Client: The target is methylated-DNA--[protein]-cysteine S-methyltransferase from Gammaproteobacteria: MDDEFAQQLYAWLAQVPAGHVVTYGQLAALIGRPQGARWVGHRLSRLPPGSGLPWHRVVNASGRSSLPLDKGGSNRQLRLLQREGVVATAGRVSLKRYRWQP

The starting binder is a 123-residue nanobody: EVQLLESGGGEVQPGGSLRLSCAASGFPLSDSINSWYRQAPGKQREWVSIILVNGMTLYAESVKGRFTISRDNAKNTLYLQMSSLRAEDTAVYYCARQEPPDPDSPEPMFDYWGQGTLVTVKP

Computed backbone of the complex, before any changes:
Amino acid sequence: MDDEFAQQLYAWLAQVPAGHVVTYGQLAALIGRPQGARWVGHRLSRLPPGSGLPWHRVVNASGRSSLPLDKGGSNRQLRLLQREGVVATAGRVSLKRYRWQP
Amino acid sequence: EVQLLESGGGEVQPGGSLRLSCAASGFPLSDSINSWYRQAPGKQREWVSIILVNGMTLYAESVKGRFTISRDNAKNTLYLQMSSLRAEDTAVYYCARQEPPDPDSPEPMFDYWGQGTLVTVKP
Repeated sequence: MDDEFAQQLYAWLAQVPAGHVVTYGQLAALIGRPQGARWVGHRLSRLPPGSGLPWHRVVNASGRSSLPLDKGGSNRQLRLLQREGVVATAGRVSLKRYRWQP
Repeated sequence: EVQLLESGGGEVQPGGSLRLSCAASGFPLSDSINSWYRQAPGKQREWVSIILVNGMTLYAESVKGRFTISRDNAKNTLYLQMSSLRAEDTAVYYCARQEPPDPDSPEPMFDYWGQGTLVTVKP
């Protein structure tokens, strides 16, 4: 069952500190599913209600938001990151500067 | 001022129990993700247990079934009930707090840590 992987994902996500980001592929590798980046993305779209998990700290491999653009979702994510000191230039966050290395 | 203060550590025999407390001041614990971490001598700090804003609990595999995290919102205190303690549980235990995302808040989000409480399980 995917429940064990989802709980591992939540635990890793909860540990991502403010001012840092991770990628979908990085989270997939951390939970033992290194080719599971799409699965991670699917799970992040369905986080438990009211969990408080820092979904905004997850970006794609190019340092960009993968949230739906047509409803302003990527803008909301980047604003949350900016409040934590993570600066995007032309919608891209520097993974060299900001990637969490647990 | 935001403070987290751990207590309840001490020496215990293998198989024994302890309850750790983390008293929070300056903010309500109920609005945050709360966690216990530990650091054994010569090792990196590792997560032990996490309680999410909605009350969902998560445990490291090494403590599952032996440790229970809980939160008393009226006392603004986080707990870790430890049972069936083993020598490998010897460590300094830290409580930690992380605010959930809030796009309407002007304040920067910070991680907050306590000073730690030592748990020693005798060989």

Where do they meet?

Consultant: The site includes the target's loop from Pro48 to Pro54, a helix bearing Tyr10, Ala11, Ala14 and Gln15, and a helical patch around His56, Leu80 and Arg83. Numbering is sequential along each chain, with no antibody scheme. All structures and binding outcomes here are predicted, not measured.

Client: Call the best design so far the reference. Round one changes the binder by L58Y and P101S. What do those positions do?

Consultant: Leu58 in CDR2 rests on target Gln7, Tyr10 and Ala11, and Pro101 in CDR3 on target Pro54, Trp55, His56 and Leu80. The variant is expected to be a far weaker binder. It has no reliable pose, so tyrosine's bulk and the loss of proline's rigid ring are only possible causes.

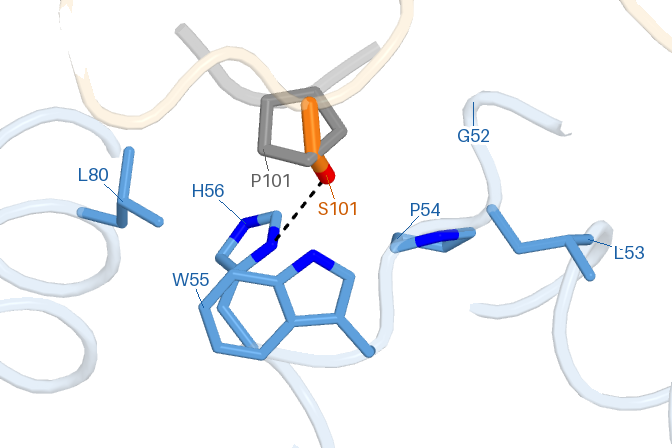
P101S near target Pro54, Trp55, His56 and Leu80, with the old side chain gray, the new one orange and target residues blue. Throughout, dashed lines are the polar contacts of just the one model drawn; only those that persist from model to model count as bonds in the text.

Client: Round two alters the same positions with L58M and P101Q, adding D102E where the binder's backbone hydrogen-bonds to target Arg83.

Consultant: A much weaker binder is expected, with no dependable placement. Flexible, polar glutamine may suit proline's niche poorly, though the other changes could contribute.

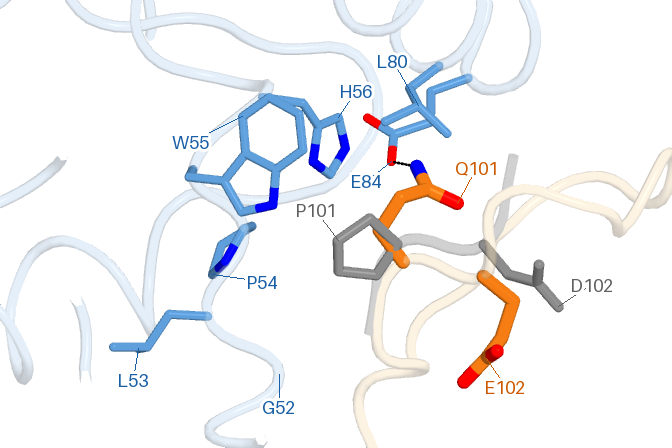
P101Q and D102E beside target Pro54, His56, Leu80 and Glu84.

Client: What about I50D, M56A and P101T in round three?

Consultant: Besides Pro101, these replace two CDR2 residues: Ile50, against target Ala11 and Ala14, and Met56, against target Tyr10 and Pro48. This is expected to be a far weaker binder, and its pose is uncertain. Burying a charge against alanines is plausibly costly, as is trimming nonpolar side chains.

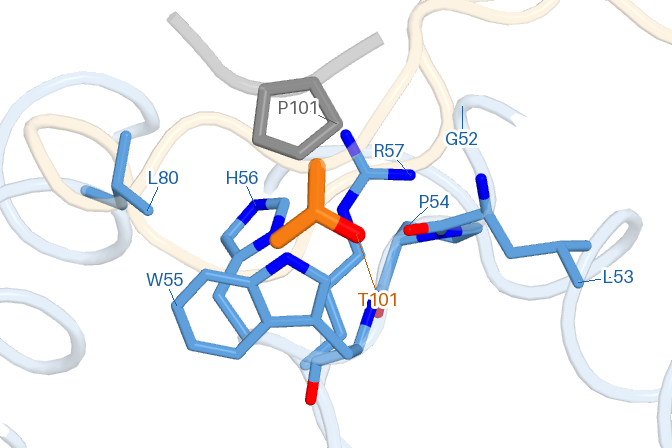
P101T, laid onto the earlier design's pose, near target Pro54, Trp55 and His56.

Client: Round four pairs L52D with M56T. Binder Leu52 lies against target Ser51 and Leu53, and Met56 still meets target Tyr10 and Pro48.

Consultant: The expectation is a much weaker binder. No trustworthy complex emerges, but aspartate seems a poor partner for the target's leucine, and threonine lacks methionine's reach.

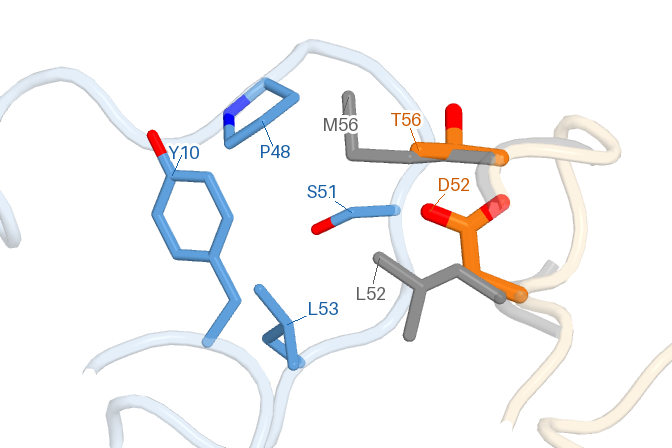
L52D and M56T, laid onto the earlier design's pose, with target Tyr10, Pro48, Ser51 and Leu53.

Client: And round five, with I50V, L52Y and M109L?

Consultant: Binder Ile50 covers the target's helix alanines, Leu52 its loop, and Met109 in CDR3 its Glu84. This combination is expected to be a far weaker binder, so the start remains the reference. Without a credible pose, I can only suggest that tyrosine fits the loop badly or valine leaves a gap.

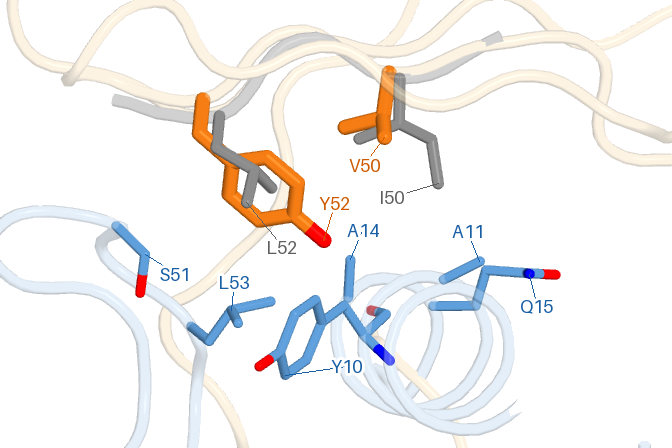
L52Y and I50V, laid onto the earlier design's pose, near target Ala11, Ala14, Ser51 and Leu53.

Client: Round six makes Q98K and F110R in CDR3. Gln98 only grazes target Ala14, Val16, Pro17, Pro54 and Arg57, and Phe110 has no lasting contact.

Consultant: This is expected to be a stronger binder, and both changes enter the reference. Lys98 settles against target Ala14 and Gln15, while Arg110 stays unengaged. Binder Pro101 also gains target Gly52, and Met109 gains target His56. Lysine's long chain may improve packing, but the two changes are not separated.

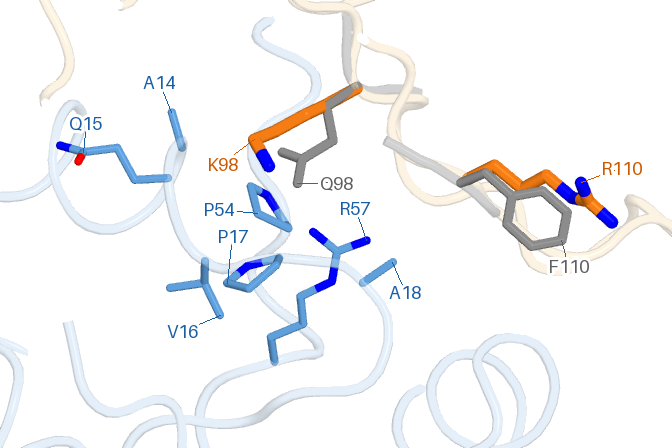
Q98K and F110R with target Ala14, Gln15, Val16 and Arg57.

Client: Round seven tries L52W and M56V, replacing the leucine on the target's loop and the methionine by its Tyr10.

Consultant: Expect a much weaker binder, with no well-defined pose. Tryptophan may be too large for leucine's place, and branched valine too short for methionine's.

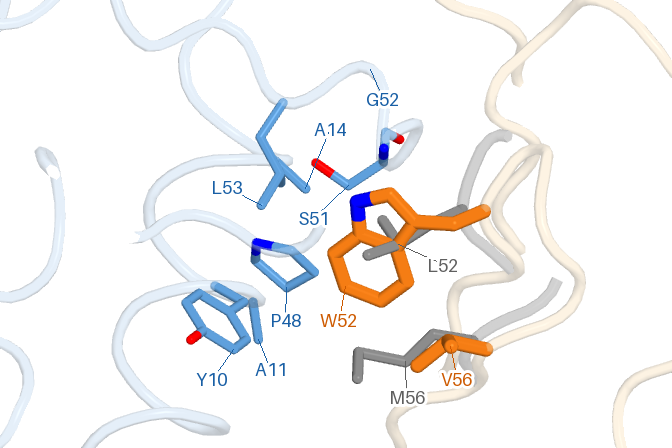
L52W and M56V, laid onto the earlier design's pose, beside target Tyr10, Pro48, Ser51 and Leu53.

Client: Round eight brings P103D and M109L. Binder Pro103 has a backbone hydrogen bond to target Arg83, and Met109 touches target His56 and Glu84.

Consultant: It is expected to be about as strong a binder, so the reference stands. Asp103 forms salt bridges with target Arg76 and Arg79 and touches Leu80. Leu109 keeps only target Glu84, and binder Pro101 loses target Gly52 and Leu53. The lost packing may offset the salt bridges, which often add little when exposed to water.

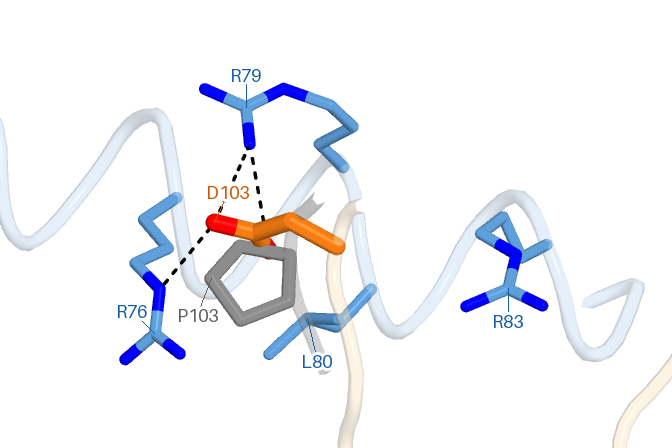
P103D among target Arg76, Arg79, Leu80 and Arg83.

Client: How does round nine fare, with N34D, P100A and M109L?

Consultant: Asn34 in CDR1 has no persistent contact, Pro100 touches target Gly52, and Met109 meets target His56 and Glu84. The result is expected to be a far stronger binder, and all three changes carry forward. Neither Asp34 nor Ala100 holds a steady contact, Leu109 retains target Glu84, and binder Pro101 loses target Gly52, Leu53 and Pro54. These contacts do not explain the gain.

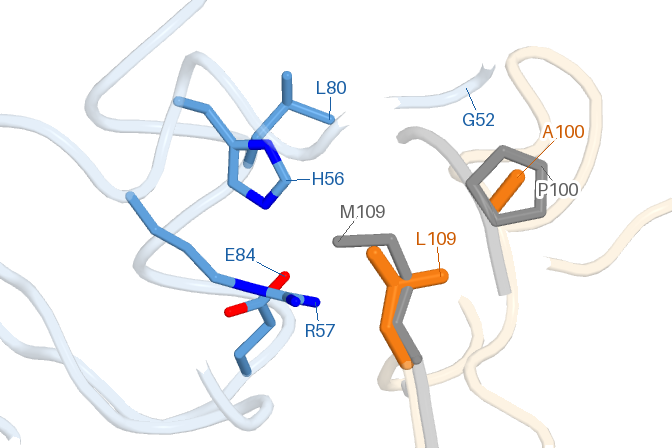
M109L and P100A with target Gly52, His56 and Glu84.

Client: Round ten combines N54I, S105D and P108E. What is being replaced?

Consultant: Binder Asn54 hydrogen-bonds to the target backbone at Pro49 and Gly50 and lies against Gly50 and Ser51. The backbone of binder Ser105 bonds to target Arg83, which Pro108 just brushes. A far weaker binder is expected, with no reliable placement. Isoleucine cannot make side-chain hydrogen bonds, which may matter, although the new CDR3 charges could also hurt.

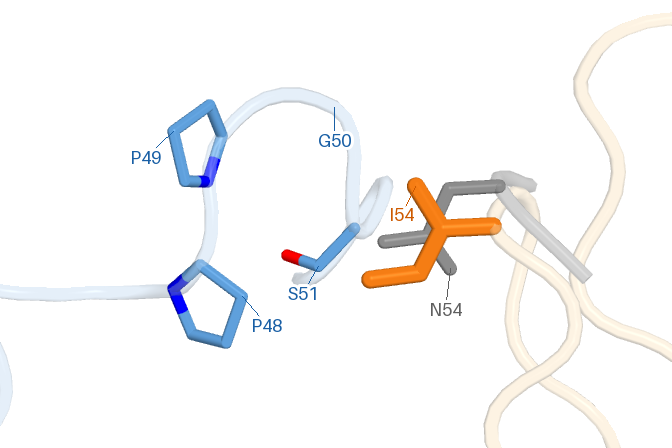
N54I beside target Pro48, Pro49, Gly50 and Ser51.

Client: Round eleven is V53S with N54Q. Next to that asparagine, binder Val53 touches target Ser51 and Gly52 and bonds backbone to backbone with Ser51.

Consultant: The pair is expected to make a much weaker binder. Ser53 keeps the backbone bond and adds a hydrogen bond to target Ser51, but loses valine's packing. Gln54 holds target Gly50 while losing Pro49 and Ser51. Binder Ala100 and Pro101 gain loop contacts, apparently too little to replace the close CDR2 fit.

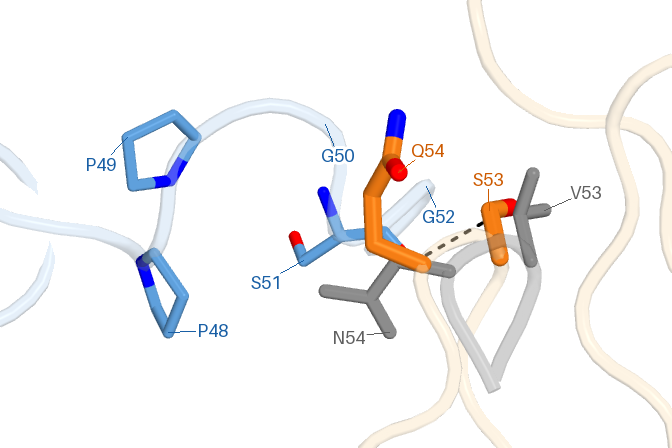
N54Q and V53S along target Pro49, Gly50, Ser51 and Gly52.

Client: Round twelve makes K98Q and P106T. Binder Lys98 sits on target Ala14 and Gln15, while Pro106 scarcely reaches target Arg83.

Consultant: This one is expected to be a weaker binder. Gln98 trades that packing for a hydrogen bond to the backbone of target Val16, and Thr106 has no stable contact. Together with round six, this suggests lysine helps, though neither round changes it alone.

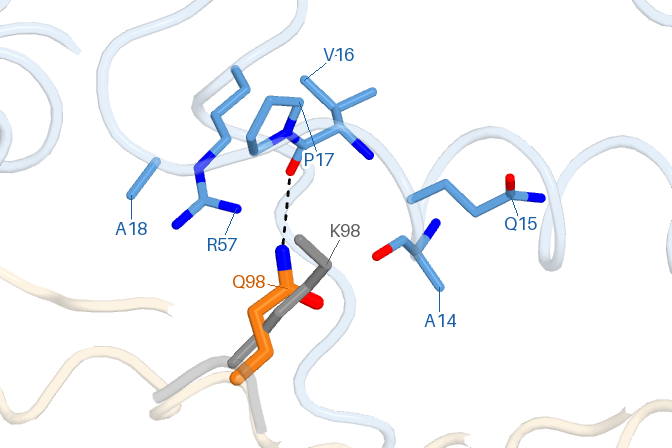
K98Q near target Ala14, Gln15 and Val16.

Client: What happens with I33L and V53D in round thirteen?

Consultant: Ile33 in CDR1 leans on target Leu53, and binder Val53 on target Ser51 and Gly52. The variant is expected to be a far weaker binder, and it has no convincing pose. A charge may be a poor substitute for valine's nonpolar surface, or leucine's different branching may disturb the fit.

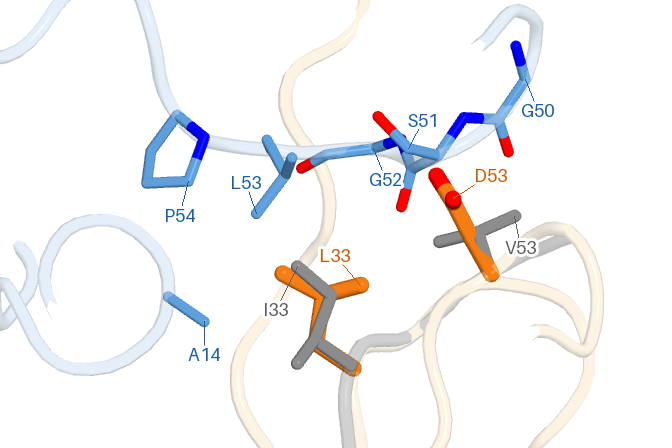
I33L and V53D, laid onto the earlier design's pose, with target Ser51, Gly52 and Leu53.

Client: Round fourteen puts V53A and N54R into the binder pair that follows the target loop from Pro49 to Gly52.

Consultant: A much weaker binder is the expectation. Ala53 keeps target Ser51 but loses Gly52. Arg54 still bonds to target Pro49 but gives up the backbone bond with Gly50. Binder Leu52 also loses target Ser51, and Lys98 comes near the like charge of target Arg57. The loop seems sensitive to side-chain size here.

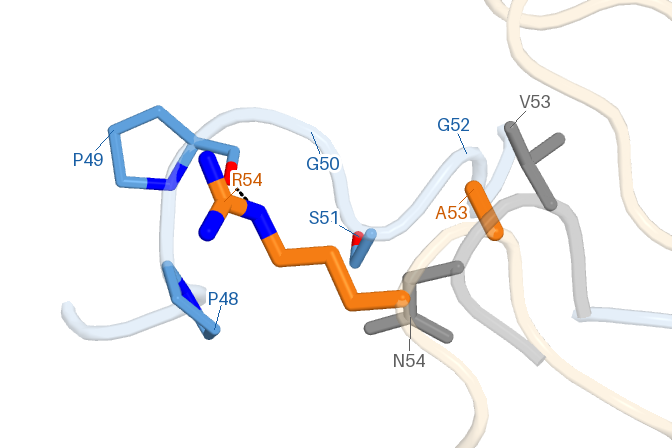
N54R and V53A beside target Pro49, Gly50, Ser51 and Gly52.

Client: Round fifteen makes E99P and D104N, at CDR3 positions with no regular target contact.

Consultant: It is expected to be a stronger binder and becomes the reference. Neither new residue engages the target steadily, but binder Ala100 gains target Gly52, and Pro101 gains target Gly52 and Pro54. Proline may stiffen CDR3 in a useful shape, or removing negative charges may help.

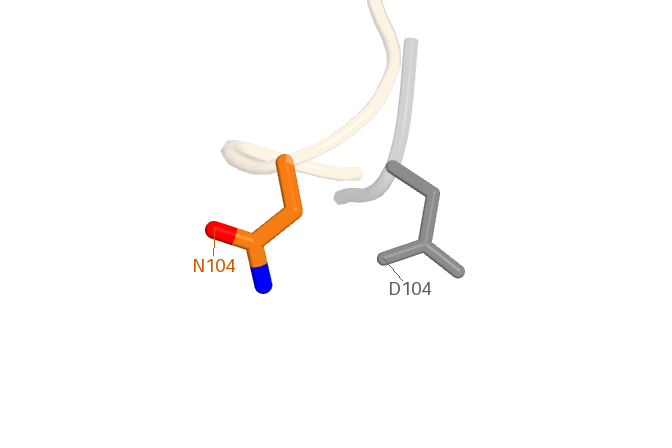
D104N, with no target residue close enough to be drawn.

Client: Round sixteen pairs L52I with P103Y. Binder Leu52 contacts target Ser51 and Leu53, and Pro103 now rests on target Leu80.

Consultant: Here a weaker binder is expected. Tyr103 leaves Leu80 for target Arg76 and Arg79, hydrogen-bonding to the latter, and binder Leu109 gains target Arg83. However, Ile52 loses target Leu53, and binder Asn54 loses target Ser51. Looser packing on the loop may outweigh the additions.

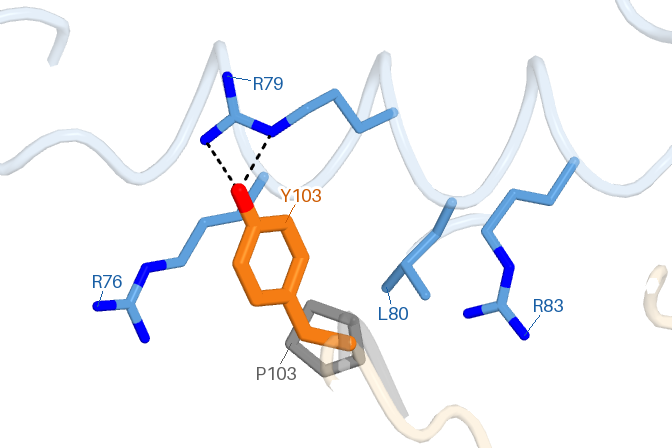
P103Y with target Arg76, Arg79, Leu80 and Arg83.

Client: And P101W, S105H and D111F in round seventeen?

Consultant: Binder Pro101 nestles against target Gly52, Leu53, Pro54 and His56. Ser105 bonds through its backbone to target Arg83, and Asp111 touches target Ala18 and bonds to its backbone. This is expected to be a far weaker binder. Trp101 meets target Trp55, His56 and Leu80, while His105 and Phe111 disengage and binder Ile33 and Ala100 lose the loop. Tryptophan may wedge the loop away, despite new hydrogen bonds from binder Tyr37 and Lys98 around target Gln15.

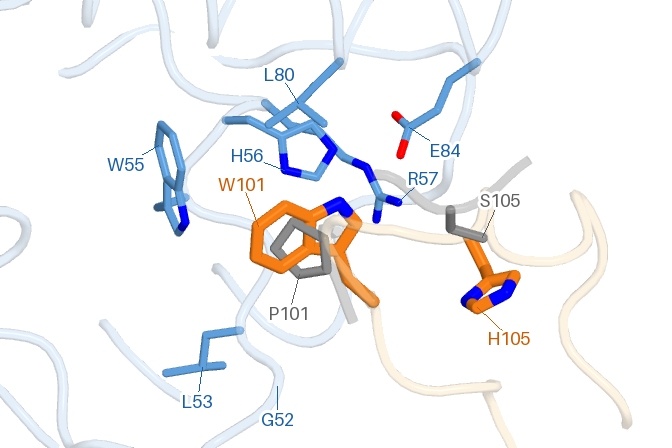
P101W and S105H near target Gly52, Trp55, His56 and Leu80.

Client: Which design comes out best overall?

Consultant: The round fifteen design, carrying N34D, Q98K, E99P, P100A, D104N, M109L and F110R, is expected to be a far stronger binder than the start: EVQLLESGGGEVQPGGSLRLSCAASGFPLSDSIDSWYRQAPGKQREWVSIILVNGMTLYAESVKGRFTISRDNAKNTLYLQMSSLRAEDTAVYYCARKPAPDPNSPEPLRDYWGQGTLVTVKP

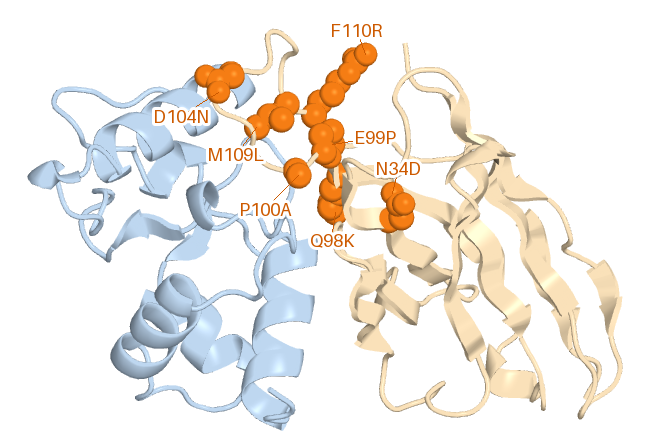
The final complex, with the target pale blue, the binder pale orange and side chains that differ from the start as orange spheres.

Client: So what does this target want from a binder?

Consultant: The predictions favor a close fit to its Pro48 to Pro54 loop. On the binder, that means aliphatic Ile33, Leu52 and Val53, a short hydrogen-bonding Asn54, and compact Pro101. Nonpolar Trp47, Ile50, Met56 and Leu58 cover the target helix around Ala11, while the CDR3 backbone holds target Arg83 and Asp111 holds target Ala18. They also favor lysine at binder position 98 and groups of changes, mostly in CDR3, that make little direct contact.

They disfavor variants that put charges or large rings into those snug positions, or resize the binder's Val53 and Asn54, and new contacts with target Arg76 and Arg79 bring no net gain in the combinations tried. Since every round changes several residues, each single-position preference remains an inference.